# Side-chain choices in a minibinder against a Chryseobacterium DUF4377 protein

A lone tyrosine stands out among the lysines, threonines and aliphatic residues of this largely β-stranded site on the target, a DUF4377 domain-containing protein from Chryseobacterium. All structures and binding effects here are computed, not measured.

Target sequence: MKSIATILKGAAPALALFAMTQCTTTTNASAGDEKTFIVGPQTADCTGVAPMKCLQVKENASGNWTNFYSNIEGFTYEPGYEYVLKVKTEKIANPPADGSSIKYTLLKQVSKTKKTAVAANEKTLIVGPQTVDCSAGAGRMKCLQVKENDSENWTNFYSSIEGFTYEPGYEYVLKVKTEKIENPPADASSIRYTLVEQVSKTKK

Starting 84-residue minibinder: SSNTRFYTIGLGDLEVEMPVDDDLDDEEIMLLRKILQEALAYIESMKGKVDDEEKRLEQIEIVKEALKYVDEVEARIKARKANQ

Modelled complex:
Amino acid sequence: MKSIATILKGAAPALALFAMTQCTTTTNASAGDEKTFIVGPQTADCTGVAPMKCLQVKENASGNWTNFYSNIEGFTYEPGYEYVLKVKTEKIANPPADGSSIKYTLLKQVSKTKKTAVAANEKTLIVGPQTVDCSAGAGRMKCLQVKENDSENWTNFYSSIEGFTYEPGYEYVLKVKTEKIENPPADASSIRYTLVEQVSKTKK
Amino acid sequence: SSNTRFYTIGLGDLEVEMPVDDDLDDEEIMLLRKILQEALAYIESMKGKVDDEEKRLEQIEIVKEALKYVDEVEARIKARKANQ
């Protein structure tokens, strides 16, 4: 007549998870890997097989410049510009004895920016609603928390901003001017920050 | 790319060449937006420092157009991912 509970309760976990470990071995070393390179506005002296000029490259915006010892096929470098490139990488089966084992080919030039023309002495800072204790040399201080856009993480700011009155509990958007200080005092920053405009002050 | 908008921005010592594809990854979007925001800040800072104020205002509009297009591309990519 009526079946009350014919559904069997299985306590056994699904074994589909074991299949995932086999997939990790099949996607290695794909031909035509793509990378984003940031290419700096200056070369540096470097030593490969012999003394040479190396492009300065970052593989992400937060990285440091590193020497790049290869050519990028299809790319024409012009000093004074910062480039964002999409490049293809391919292994060379029988590389030359004094050559790279990887071939780099330009897929697209994402941007080309004259770096000497960017307003190096003005920028936007976002200032956080609280200071943190931080270390400066042998001493302790209170650091503002800053970032340059909403997608960045807070970082310690070890300087002061002339003309800015900080009040805890507020997030600020500021335009600041930066100036290099000739012969800075000992233990002082070599950069002066000056408030140009307080764009916003928002209670947090 | 079959659908690419080309932006050329120039004022004073600023020169930017930016072909914006209609299919960008997250890192490209971040980098393009950062470059355009820095260019906008520079062009705005040049008020009263260039002879051709009309050109300066025109370059501001080009940068704002480019920023808007980057936002439109990001939105289309997000919509595609949501349908998958």

Each step compares a variant with the reference, the best design so far. Replacements are always in the binder, and target residues are labelled as such.

## Step 1: D to I at position 13, E to D at position 15

Loop residue D13 grazes target K114 and A117. E15, in the second strand, hydrogen-bonds to target Y81 and lies against target K114, pairing backbones with it. In what direction, if any, would these replacements move binding?

Prediction: Sharply downward. No reliable pose emerges, and the reference stays. Aspartate may be too short to reach the tyrosine, but either replacement could be responsible.

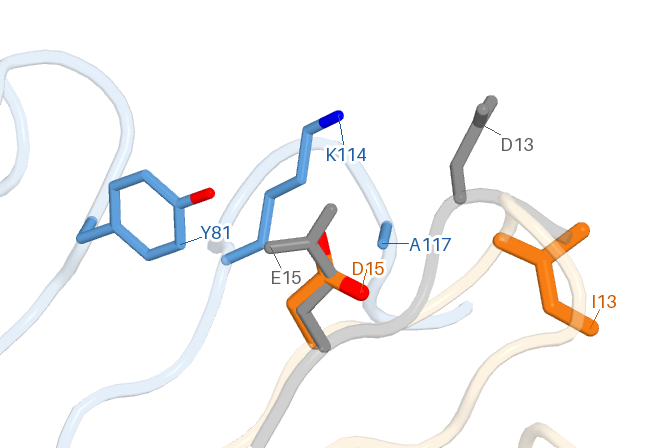
E to D at position 15 and D to I at position 13 near target Y81, K114 and A117, with old side chains gray, new ones orange and target residues blue. The close-ups each come from a single predicted structure, whose polar contacts are dashed; the text counts only contacts that most of the models share.

## Step 2: L to R at position 31

L31, in the first helix, rests against target I38 and A61. If you tried arginine here, what would you anticipate for binding?

Prediction: A decline. The binder's placement becomes uncertain, probably because a charged group suits this nonpolar patch poorly. Leucine stays.

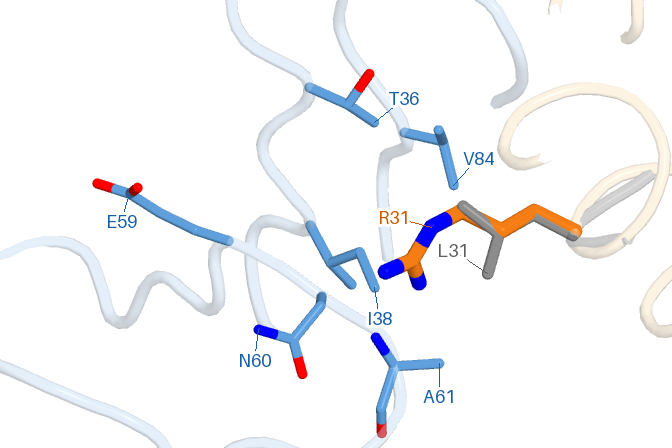
L to R at position 31 near target I38, A61 and V84.

## Step 3: E to D at position 15, E to Q at position 44

E15 engages target Y81 and K114, while E44 in the first helix has no lasting target contact. Does this variant become less sticky?

Prediction: Yes, much less sticky. It lacks a dependable pose and is dropped. Sharing a replacement with step 1 casts suspicion on the shortened position 15, though neither step isolates it.

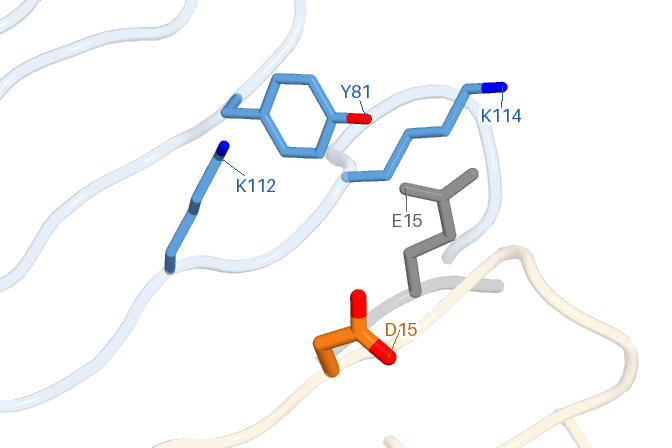
E to D at position 15 near target Y81, K112 and K114.

## Step 4: D to S at position 25

Loop residue D25 forms a salt bridge with target K86. By your best estimate, does serine strengthen, weaken or preserve binding?

Prediction: Strengthens it greatly. S25 only brushes target T36 and K86, but binder D23 gains a salt bridge and a backbone hydrogen bond to target K108. Binder E28 trades its bridge to that lysine for a hydrogen bond to target T36. Removing a charge from this acidic stretch may let its neighbours find better partners. This variant becomes the reference.

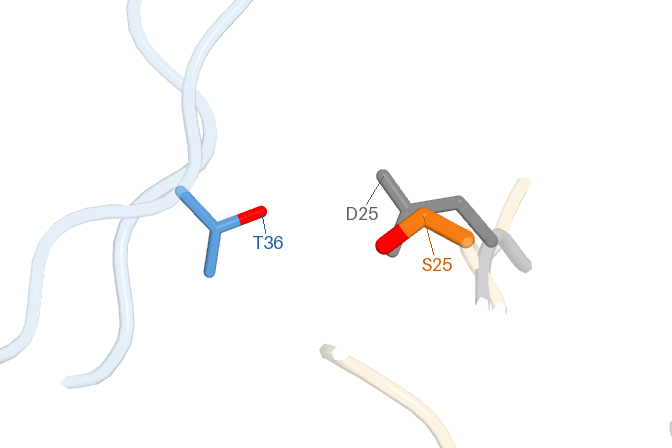
D to S at position 25 near target T36.

## Step 5: D to A at position 23

Loop residue D23 holds target K108 through a salt bridge and a backbone hydrogen bond. Which way, if any, would alanine move binding?

Prediction: Far downward. No convincing pose remains, plausibly because alanine cannot pair with the lysine's charge. Aspartate stays.

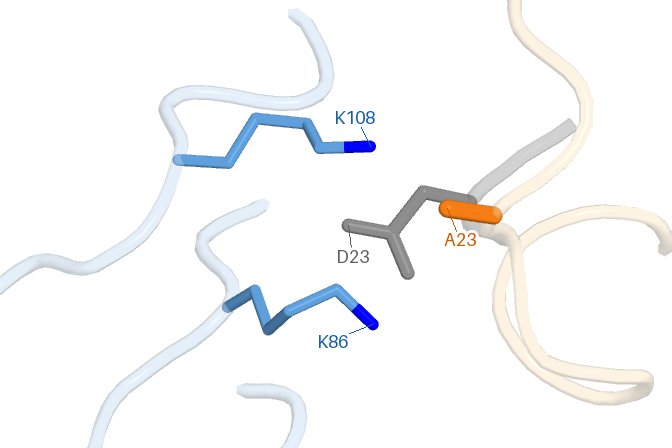
D to A at position 23 near target K86 and K108.

## Step 6: E to A at position 28, L to K at position 32

In the first helix, E28 lies against target T36, K86 and V110, hydrogen-bonding to the threonine and forming a salt bridge with the lysine. L32 also meets target V110. What outcome would you anticipate?

Prediction: A large decline. The variant has no trustworthy pose and is set aside. Lost polar partners, a charge beside valine, or both could explain this.

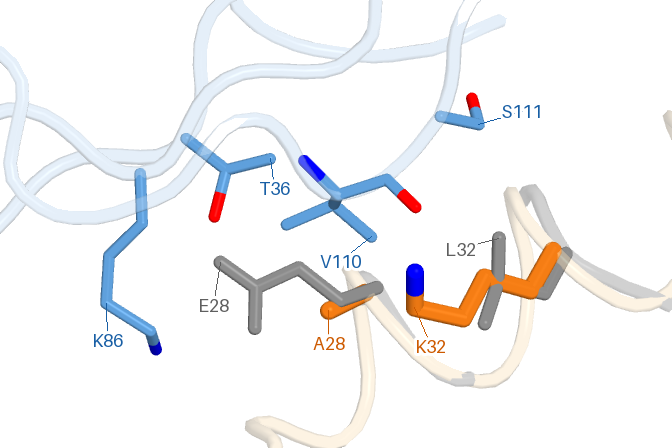
E to A at position 28 and L to K at position 32 near target T36, K86 and V110.

## Step 7: L to F at position 32

L32 leans on target V110. With phenylalanine there, does the binder become less sticky?

Prediction: Yes, far less sticky. No clear pose is found. Hydrophobicity alone seems insufficient, and a rigid ring may fit poorly where leucine sits. The reference stands.

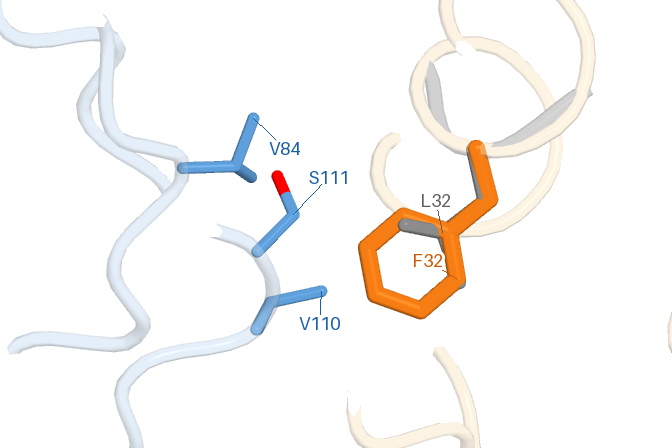
L to F at position 32 near target V84, V110 and S111.

## Step 8: I to R at position 35

I35, in the first helix, lightly touches target V84, S111 and T113. Would you estimate that arginine strengthens, weakens or preserves binding?

Prediction: Weakens it greatly. R35 forms a salt bridge with target E82, but the binder shifts: E15 settles against target Y81 and E27 leaves target N60. Accommodating arginine apparently costs more than the bridge returns, so isoleucine stays.

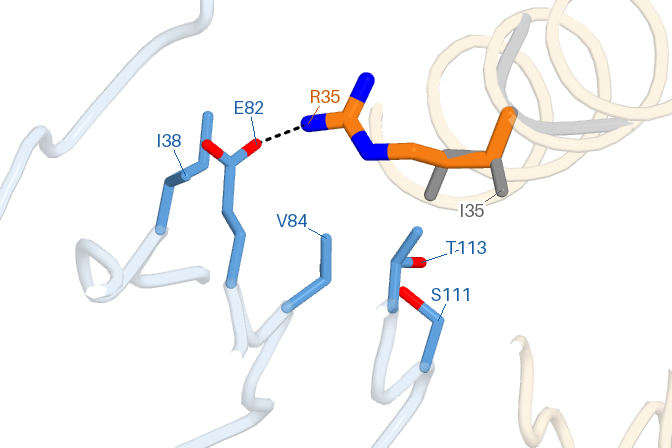
I to R at position 35 near target E82, V84, S111 and T113.

## Step 9: V to A at position 16, D to F at position 23

Strand residue V16 contacts target T113, and D23 pairs with target K108. In what direction, if any, would binding move?

Prediction: Steeply downward. The variant cannot be placed reliably and is dropped. Losing the aspartate's charge would fit step 5, although trimming V16 may contribute.

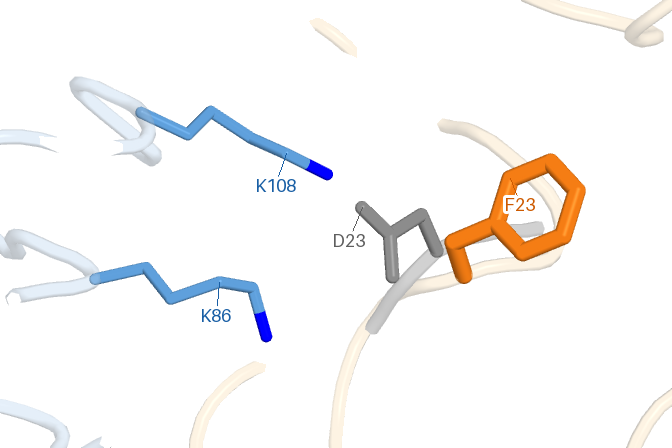
D to F at position 23 near target K86 and K108.

## Step 10: M to F at position 18

M18, in the second strand, skims target V110 and S111. If you tried phenylalanine, what would you expect?

Prediction: A decline. F18 presses against target S111 and binder P19 against target V110, but E17 loses its packing with target K112, as does E27 with target N60. The ring may gain local contact at the expense of the wider fit. Methionine stays.

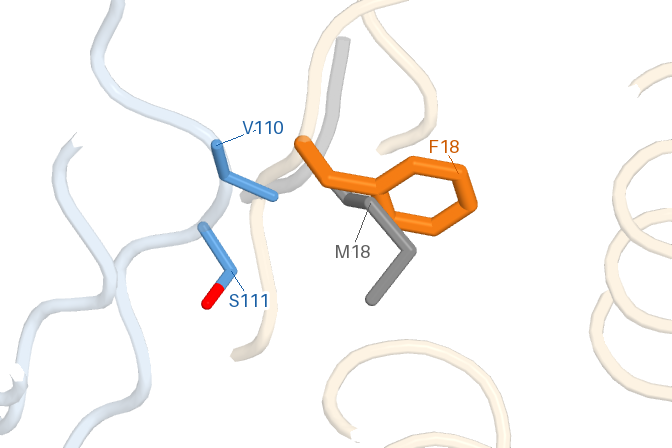
M to F at position 18 near target V110 and S111.

## Step 11: S to N at position 2, E to L at position 27

Loop residue S2 has no persistent target contact, while E27 in the first helix rests on target T36 and N60. Does this variant become less sticky?

Prediction: No, it becomes stickier. N2 also lacks a steady partner, and L27 lies against target T36. Leucine may suit the threonine's methyl group better, though its effect is not isolated. Both replacements enter the reference.

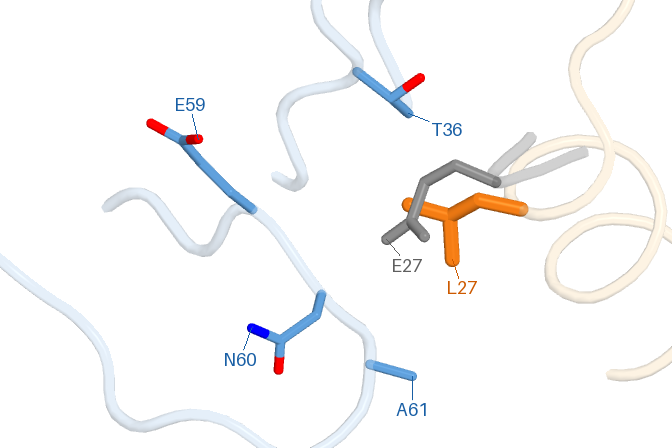
E to L at position 27 near target T36, E59, N60 and A61.

## Step 12: P to I at position 19, L to W at position 32

P19, in the second strand, grazes target Q109 and V110, and L32 sits against that valine. Do these replacements strengthen, weaken or preserve binding?

Prediction: They weaken it. I19 contacts target K108 and pairs backbones with target V110, which W32 scarcely reaches. Binder M18 gains contact with target S111, and D23 moves its backbone hydrogen bond from target K108 to K86. Poor tryptophan fit may outweigh better strand pairing. Neither replacement is kept.

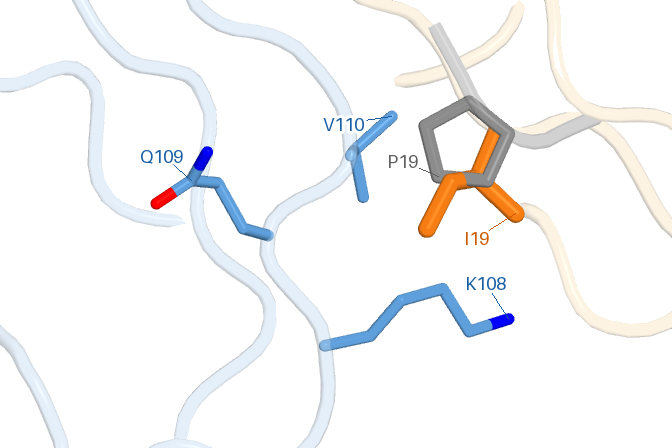
P to I at position 19 near target K108, Q109 and V110.

## Step 13: D to P at position 13, E to D at position 17

D13 now rests on target T116. Strand residue E17 lies along target K112 and pairs with its backbone. Which way, if any, would binding move?

Prediction: No direction; it stays about level. P13 brushes target K114, while D17 keeps the backbone bond but loses the packing. The lost contacts appear dispensable, and the reference is unchanged.

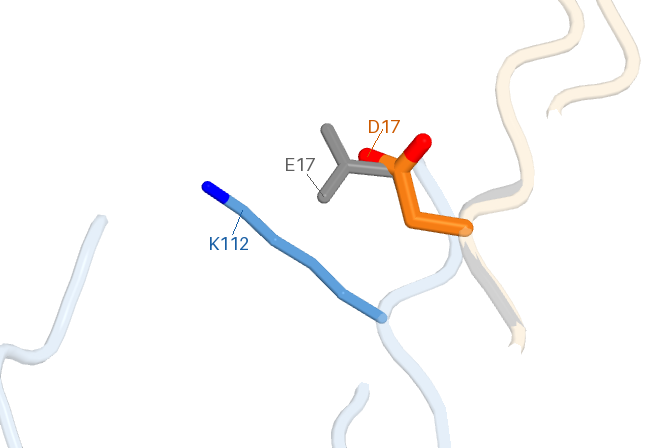
E to D at position 17 near target K112.

## Step 14: L to V at position 31

L31 nestles among target I38, A61 and V84. What would you anticipate from valine?

Prediction: A decline. V31 retains only target V84. Binder L27 picks up target N60 and A61, while L24 loses target V110. Valine seems too short to cover the patch, so leucine stays.

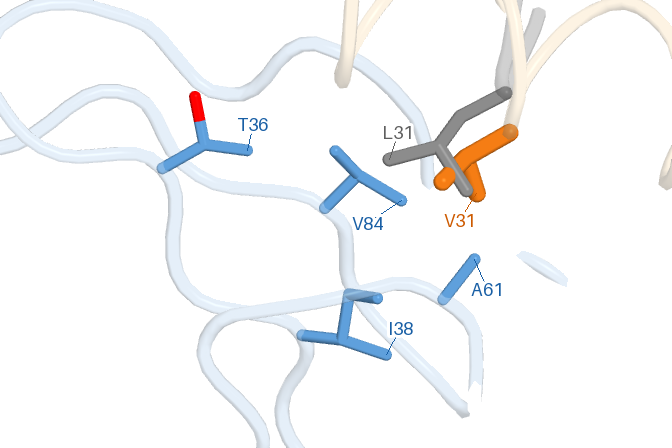
L to V at position 31 near target I38, A61 and V84.

## Step 15: P to V at position 19

P19 makes only glancing contact with target Q109 and V110. Does valine make the binder less sticky?

Prediction: No, stickier. V19 forms a backbone hydrogen bond with target V110, while M18 gains contact with target S111 and E28 with target K86. Valine favors strands and has the amide hydrogen that proline lacks, which probably extends the pairing. This variant becomes the reference.

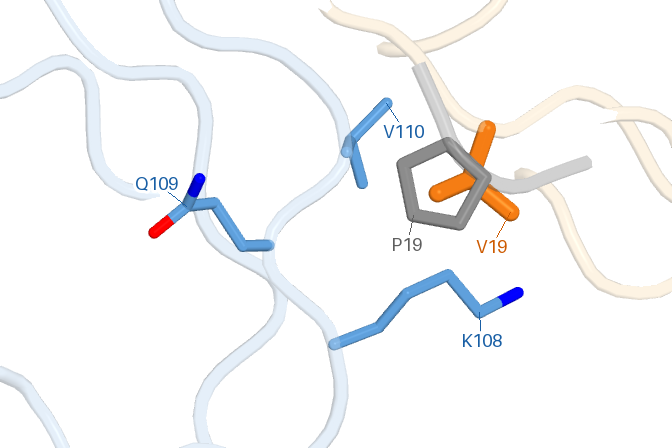
P to V at position 19 near target K108, Q109 and V110.

## Step 16: E to P at position 17

E17 lies against target K112, their backbones hydrogen-bonded. By your estimate, does proline strengthen, weaken or preserve binding?

Prediction: Weakens it. P17 keeps both kinds of contact and V16 gains one with target T113, so the contacts do not explain the decline. Proline may strain the strand. Glutamate stays.

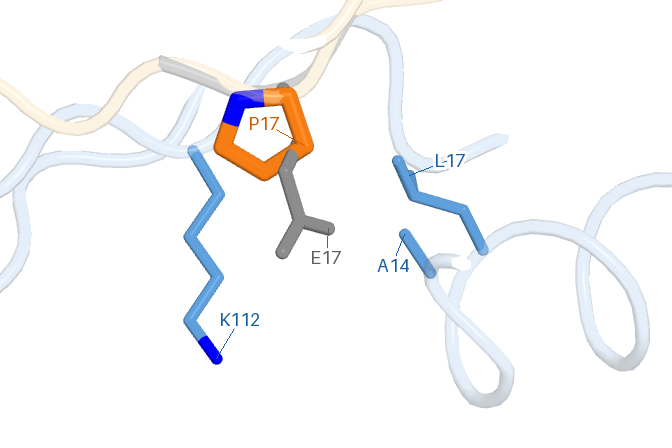
E to P at position 17 near target K112.

## What this target wants from a binder

The best design comes from step 15. It carries N2, V19, S25 and L27, has a confidently modelled interface, and is predicted to bind far better than the start.

Final sequence: SNNTRFYTIGLGDLEVEMVVDDDLSDLEIMLLRKILQEALAYIESMKGKVDDEEKRLEQIEIVKEALKYVDEVEARIKARKANQ

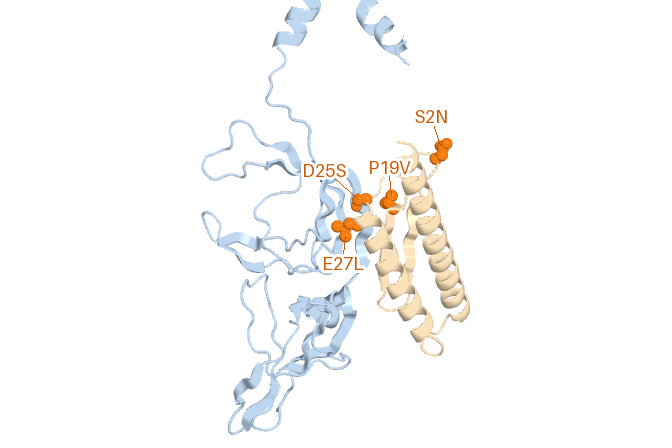
The final complex, with the target pale blue, the binder pale orange and side chains that differ from the start as orange spheres.

The predictions favor a binder strand whose positions 15, 17 and 19 pair with the backbone of target K114, K112 and V110. Glutamate appears preferable at 15, where it reaches target Y81, either acid seems acceptable at 17, and valine suits 19. In the loop, they favor aspartate at 23 for target K108 and neutral serine at 25.

Along the helix, they favor leucine at 31 against target I38 and V84, and at 32 against target V110. With less certainty, they support leucine at 27 beside target T36 and glutamate at 28 for target T36 and K86. They argue against proline at 17 or 19, aromatic rings at 18 or 32, arginine at 31 or 35, and a shorter side chain at 31.